Q: An aspartate sits in a loop between helical stretches of this target, a DUF2288 domain-containing protein from a Porticoccaceae bacterium. How does the starting nanobody meet it?

Target: MDDLRDHLNLETGKISWRELQKHYAAGNVMAVCKGADLIEIAIAFHEDKRSRVESWLSDKTLFEIDDQLALKLHETDAEHWAVVIPPFVLVQET

Starting nanobody: QVQLQESGGGLVQAGGSLRLSCAASGSTSGIYYMGWYRQAPGKQREFVAISRGSLILYAGSVKGRFTISRDNAKNTVYLQMNSLEPEDTAVYYCNVYVNDEPYWGQGTQVTVSA

Co-folded model of the target and the binder:
């Protein structure tokens, strides 16, 4: 338990939208709103905690990046924290 | 190596239904994830439905209309698509991971006419 959180925190890195865009184009990006715990959400994905993930989707803590937001992120080349839980790249604006 | 065979695509009128299938063959031990993506003309690929262990997710645009299911004994994933809309027109791709390596099908065309 502690090892997983520590491991995912160490595997979390900074990525610009330019670099992230290819993962977005492949349909693999899920975004986490500012203020939420990215690593807690990554753990829930890793452990297949369906009800937790659905709750975050329902309250928009976790969300898909639509075309309008993607355009804004592209224009600013926005930086994100990113962690990979296949097939997804979970991202949160810095 | 893993091969994926999609089937079930075709032409259907709006309001109709289709069921897609994707069978994985070859070196299939350890398939943990199976899922569906789609790509419409002029748009980027998007996930549609994901089955990863007990985690099942749907894209917001299909939730309530599409249902993913799996037959693990046959290494087969299905996508039941109900209440189809013209905006669902796309090539649908099956995706699996084996030992953290992604494999993709060739895609099956779904066309929803008004």
């Amino acid at each position: 338990m502690d090892d997983l959180r520590d491991h995912l925190n160490l595997e979390t890195g900074k990525i610009s939208w330019r670099e992230l865009q290819k993962h977005y184009a492949a349909g693999n990006v899920m975004a986490v709103c500012k203020g939420a715990d990215l690593i807690e959400i990554a753990i829930a994905f890793h452990e297949d905690k369906r009800s937790r993930v659905e709750s975050w989707l329902s309250d928009k803590t976790l969300f898909e990046i639509d075309d309008q937001l993607a355009l804004k992120l592209h224009e600013t080349d926005a930086e994100h924290w990113a962690v990979v839980i296949p097939p997804f790249v979970l991202v949160q604006e810095t | 190596q893993v091969q994926l065979q999609e089937s079930g695509g075709g032409l259907v009128q709006a309001g109709g239904s289709l069921r897609l299938s994707c069978a994985a063959s070859g070196s299939t031990s350890g398939i943990y994830y199976m899922g569906w993506y789609r790509q419409a003309p002029g748009k980027q690929r998007e996930f549609v439905a994901i089955s990863r262990g007990s985690l099942i997710l749907y894209a917001g645009s299909v939730k309530g209309r599409f249902t993913i299911s799996r037959d693990n004994a046959k290494n087969t994933v299905y996508l039941q698509m109900n209440s189809l809309e013209p905006e669902d027109t796309a090539v649908y791709y099956c995706n699996v991971y084996v030992n953290d390596e992604p494999y993709w099908g060739q895609g099956t065309q779904v066309t929803v006419s008004a």

A: That is target D48, and the binder's Y32, R52, S54 and L55 gather around it. Other binder residues cover the target's P86, P87 and F88, while the framework reaches target Y24 to N28 and E64. Numbering is sequential, with no antibody scheme. Every structure and outcome here is a computed prediction, untested by experiment.

Q: Call the best design so far the incumbent. Binder R52 forms a salt bridge with target D48 and hydrogen bonds to the backbone of F45, H46 and P86. Would you expect R to H at position 52 to loosen the hold?

A: Yes, the predicted hold loosens greatly, and no reliable pose emerges. Histidine is shorter and mostly neutral, so it probably lacks both the reach and the charge.

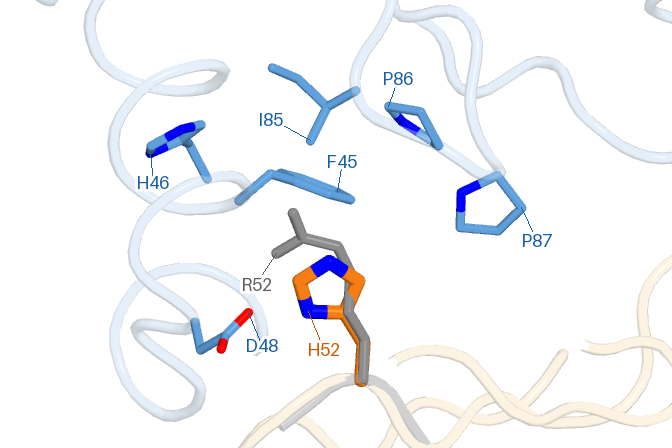
R to H at position 52, overlaid on the earlier pose, with the old side chain gray, the new one orange, and target residues including F45, H46 and D48 blue. Each close-up shows one of several predicted models, with close polar atoms joined by dashes; the discussion ignores those that don't recur across predictions.

Q: Binder S54 hydrogen bonds to the backbone of target D48. Does S to F at position 54 leave predicted affinity intact?

A: No, predicted affinity drops sharply, and the binder's placement is uncertain. Phenylalanine has no hydroxyl for that bond, and its ring may crowd the target loop.

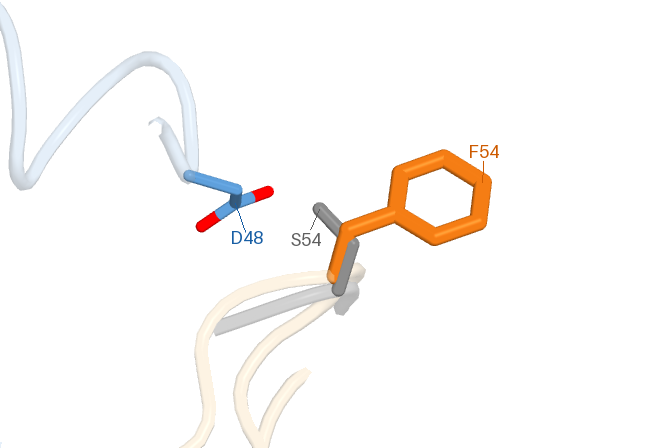
S to F at position 54, beside target D48.

Q: Binder L57 rests against target F45, V53 and F88. Is weaker binding predicted for L to I at position 57?

A: No, better binding is predicted, and this design becomes the incumbent. Isoleucine touches the same residues, so the contacts alone don't explain the gain. Branching nearer the backbone may suit this hydrophobic patch.

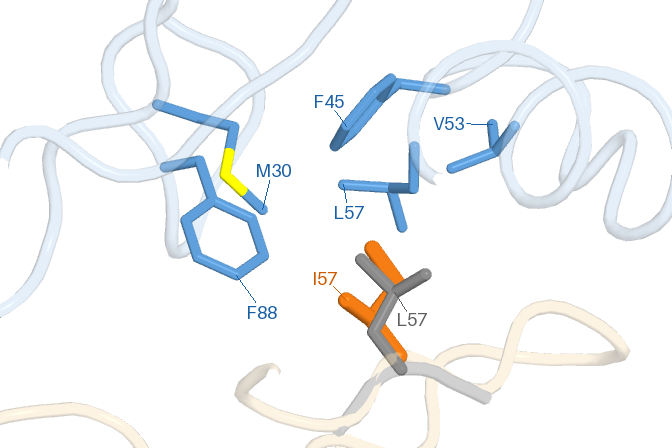
L to I at position 57, with target F45, V53 and F88.

Q: Binder R52 holds target D48 and the nearby backbone, while I57 covers that patch. Judge R to K at position 52 with I to V at position 57: does modelled binding drop?

A: No, predicted binding climbs, and both mutations carry forward. K52 keeps the salt bridge and the bonds to target F45 and H46, but not P86. V57 retains only target F88. Binder Y32 shifts from target D48 to P86, and binder Y97 leaves P87. This design alone cannot assign the credit to either mutation.

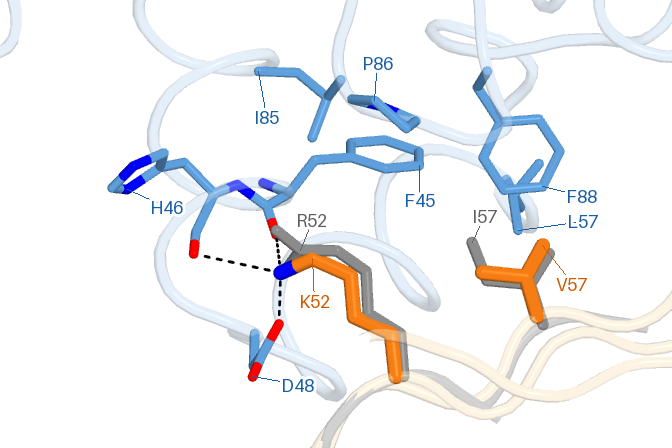
R to K at position 52 and I to V at position 57, with target F45, H46, D48 and F88.

Q: Binder A59 only grazes target E64. Is A to R at position 59 expected to favour or disfavour binding?

A: It favours binding in the prediction, so R59 joins K52 and V57 in the incumbent. Arginine forms a salt bridge with E64, and the likely benefit is a long, positive side chain pairing with a carboxylate that alanine can hardly reach.

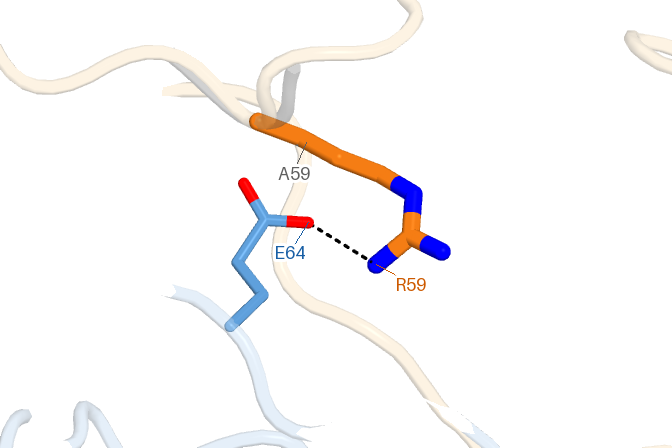
A to R at position 59, beside target E64.

Q: Binder K52 pairs with the charge of target D48, and S54 bonds to its backbone. Would you expect K to H at position 52 with S to D at position 54 to loosen the hold?

A: Yes, the modelled hold is far looser, with no dependable pose. Removing a positive charge while adding a negative one probably sits badly with D48, though the two effects aren't separated.

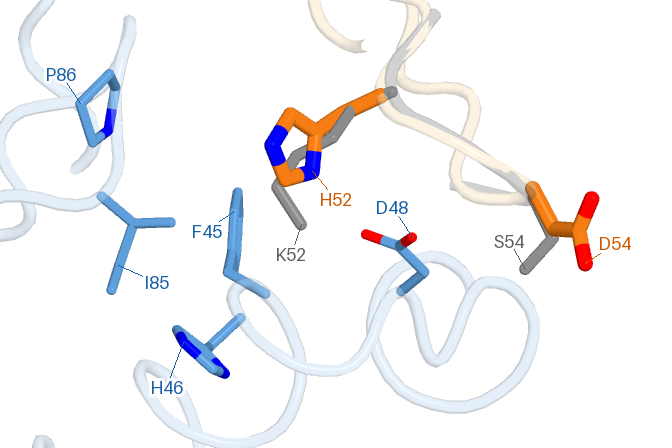
K to H at position 52 and S to D at position 54, overlaid on the earlier pose, with target F45, H46 and D48.

Q: Next to binder S54 and its backbone bond, L55 nestles among target F45, D48, R50 and V53. Does S to D at position 54 with L to I at position 55 leave computed affinity intact?

A: No, computed affinity falls steeply. I55 keeps leucine's neighbours, and both new residues bond to D48 through their backbones, but D54 brings its negative charge close to that aspartate. Binder K52 also loses its bond to target F45. Repulsion is a plausible cause, although isoleucine may contribute.

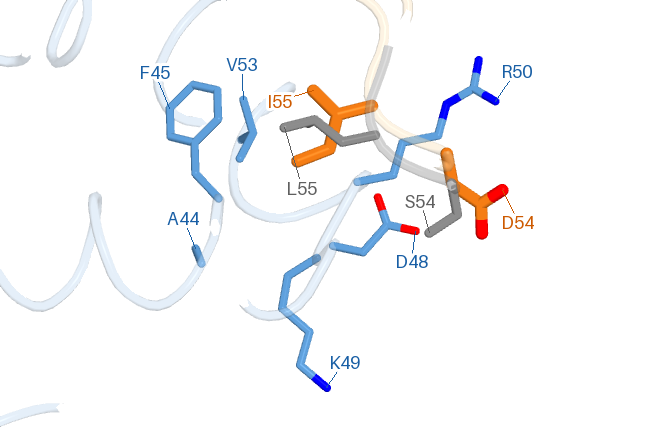
S to D at position 54 and L to I at position 55, with target F45, D48, R50 and V53.

Q: Take L to F at position 55 alone, replacing the leucine among target F45, D48, R50 and V53. Is this design expected to bind less well than the incumbent?

A: Yes, much weaker binding is predicted. There is no trustworthy pose to inspect, but a rigid, flat ring may fit poorly where leucine sits, even though both are hydrophobic.

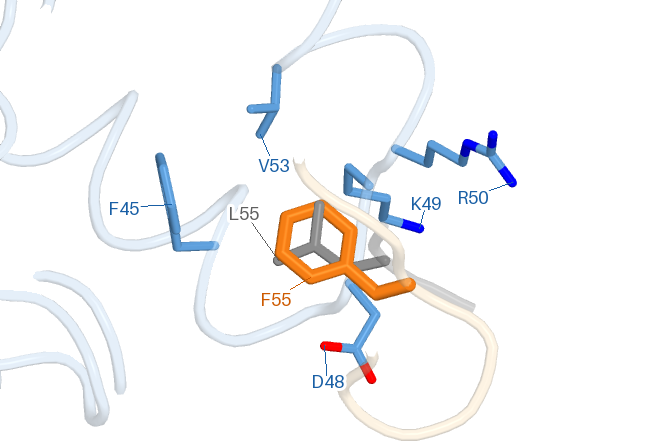
L to F at position 55, with target F45, D48, R50 and V53.

Q: Binder L55 occupies that niche, and V57 touches target F88. Judge L to M at position 55 with V to L at position 57: does computed binding drop?

A: Yes, predicted binding drops a long way. M55 loses target F45, while binder L57 reaches the target's V53 and L57 as well as F88. Among other shifts, binder I50 loses target P87, and binder R45 its bond to target A26. The longer pair may reseat the binder unfavourably, but neither mutation can be blamed alone.

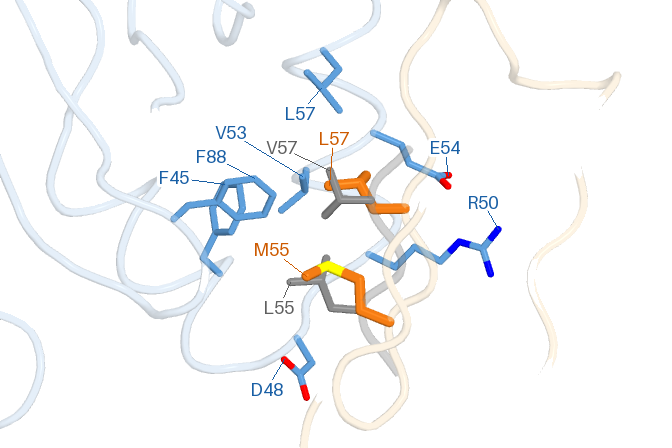
L to M at position 55 and V to L at position 57, with target F45, V53, L57 and F88.

Q: Binder K52 bridges to target D48 and bonds to the backbone of F45 and H46. Does going back, K to R at position 52, favour or disfavour modelled binding?

A: It disfavours predicted binding, so lysine stays. Arginine keeps those interactions and regains the bond to target P86, but binder Y97 loses its contact with that proline. Perhaps the smaller charged tip is easier to accommodate in this design; an extra hydrogen bond need not be a net gain.

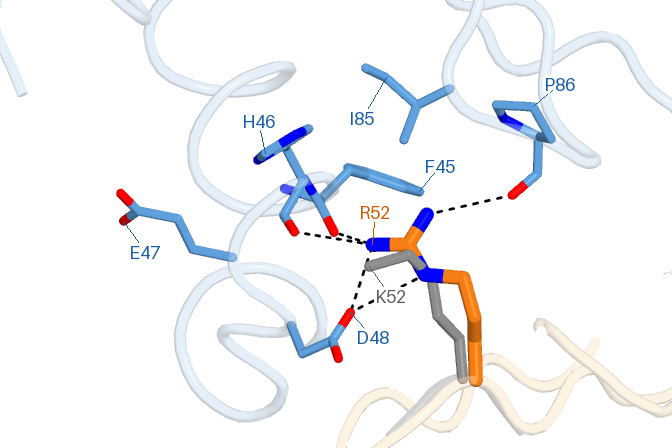
K to R at position 52, with target F45, H46, D48 and P86.

Q: Binder G53 scarcely meets target D48. Would you expect G to N at position 53 to loosen the hold?

A: No, the predicted hold is about the same, and the incumbent keeps glycine. N53 lies against D48 and hydrogen bonds to it, and binder K52 now presses on D48 too. The cost of stripping water from polar groups may offset these contacts.

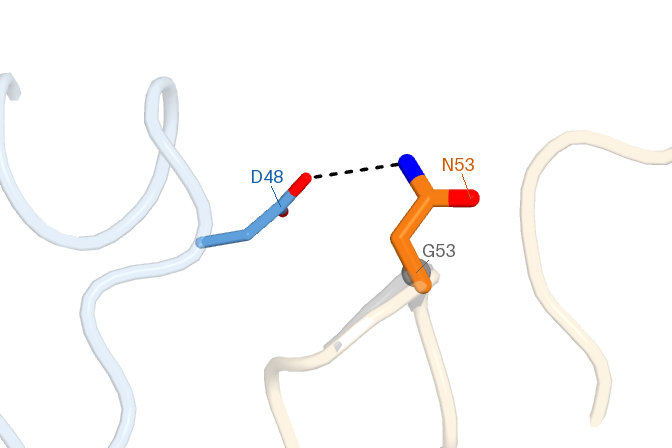
G to N at position 53, beside target D48.

Q: Binder Y32 leans on target P86. Does Y to H at position 32 leave predicted affinity intact?

A: No, expected affinity drops heavily. H32 makes no lasting target contact. Binder Y33 loses P86 and binder F47 loses target F88, although Y97 gains target P87. Tyrosine's larger ring probably covers the proline better and helps steady the surrounding contacts.

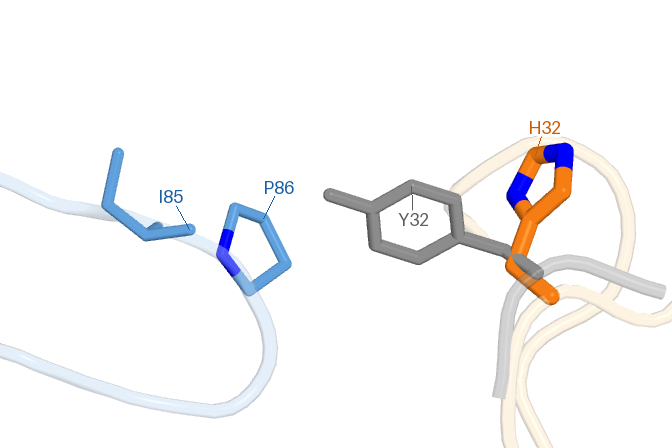
Y to H at position 32, with target I85 and P86.

Q: Binder K52 engages target F45, H46 and D48, while I56 lies against target R50. Is weaker binding expected from K to M at position 52 with I to H at position 56?

A: Yes, far weaker binding is predicted, and no clear pose appears. Methionine approaches lysine's length but offers neither its charge nor its hydrogen bond donors. That could explain the loss, but the share due to H56 is unknown.

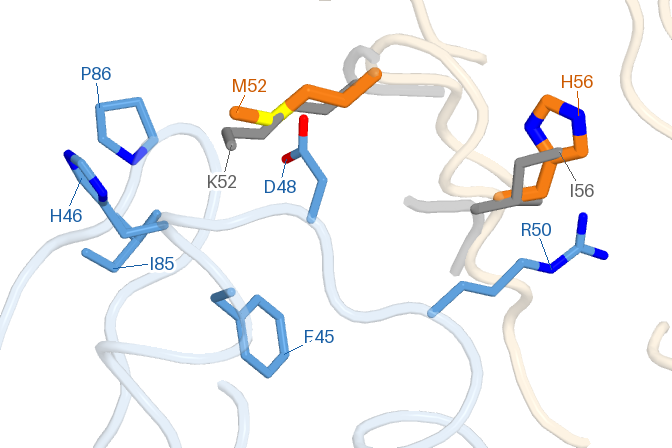
K to M at position 52 and I to H at position 56, overlaid on the earlier pose, with target F45, H46, D48 and R50.

Q: Binder L55 sits by target F45 and V53, and Y97 touches target P86. Judge L to P at position 55 with Y to Q at position 97: does predicted binding drop?

A: Yes, modelled binding drops severely, leaving the pose unresolved. Proline may distort the binder's loop, while glutamine removes a ring from beside P86. Either or both could be responsible.

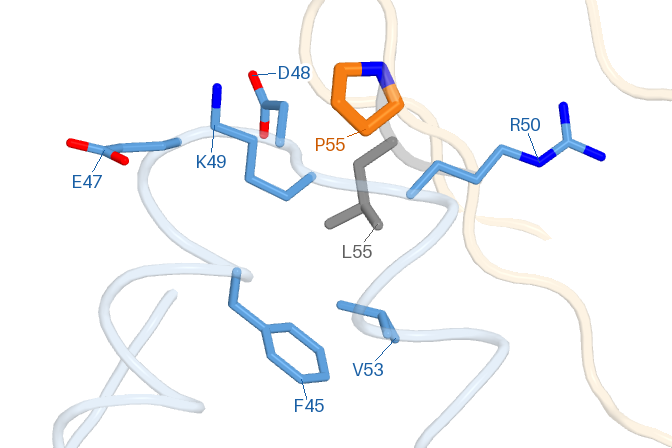
L to P at position 55, with target F45, D48, R50 and V53.

Q: Consider L to Y at position 55, where leucine meets target F45, D48, R50 and V53. Is it expected to favour or disfavour binding?

A: It strongly disfavours predicted binding, and the binder cannot be placed with confidence. As with phenylalanine, the inference is that an aromatic ring is too bulky here.

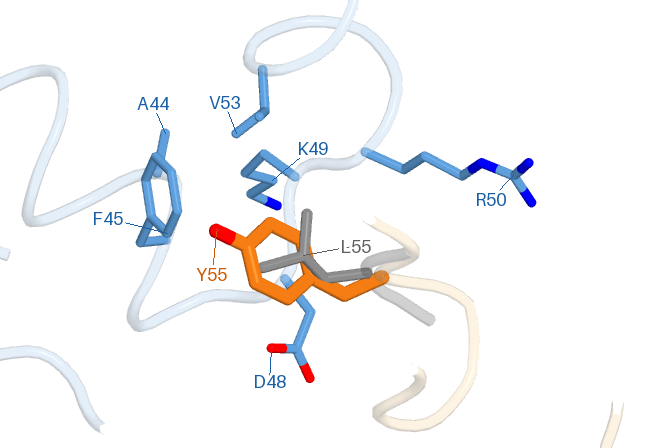
L to Y at position 55, overlaid on the earlier pose, with target F45, D48, R50 and V53.

Q: With binder Y32 resting on target P86, would you expect Y to D at position 32 to loosen the hold?

A: Yes, the computed hold loosens. D32 finds no stable partner, and binder K52 loses its bonds to the backbone of target F45 and H46. Losing tyrosine's cover over the proline is again the likely cause, though the contacts don't explain why aspartate costs less than histidine.

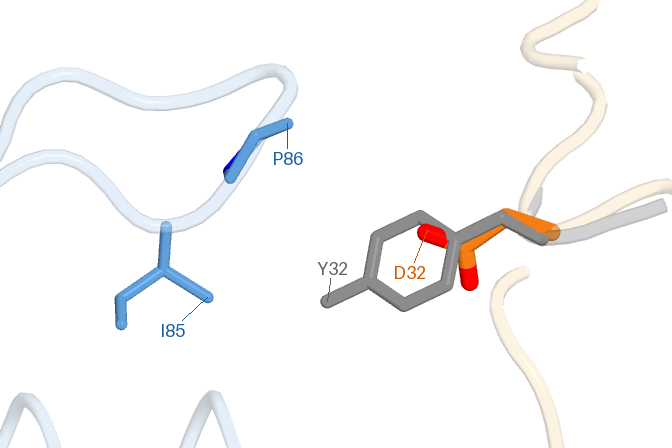
Y to D at position 32, with target I85 and P86.

Q: Which design comes out best overall?

A: The one carrying R to K at position 52, L to V at position 57 and A to R at position 59. It is predicted to bind far better than the start, with a confidently modelled interface.

Its sequence is: QVQLQESGGGLVQAGGSLRLSCAASGSTSGIYYMGWYRQAPGKQREFVAISKGSLIVYRGSVKGRFTISRDNAKNTVYLQMNSLEPEDTAVYYCNVYVNDEPYWGQGTQVTVSA

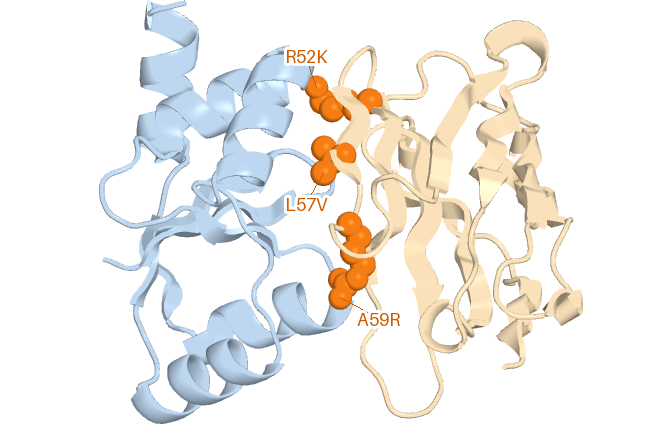
The final complex, with the target pale blue, the binder pale orange, and side chains that differ from the start as orange spheres.

Q: What does this target want from a binder?

A: The predictions favour positive side chains facing its acids: lysine at binder position 52, meeting target D48 and the backbone of F45 and H46, and arginine at 59, meeting target E64. They favour a small hydrogen-bonding serine at 54, leucine at 55 against target F45 and V53, and tyrosine at 32 over target P86. Binder position 57 suits a hydrophobic residue branched near the backbone, against target F88, though valine's own contribution is never isolated. Position 53 tolerates asparagine without gain.

They argue against losing the charge at 52, putting aromatic rings at 54 or 55, or shrinking the tyrosine at 32. An acid at 54, beside target D48, also looks unfavourable, although it appears only alongside other mutations.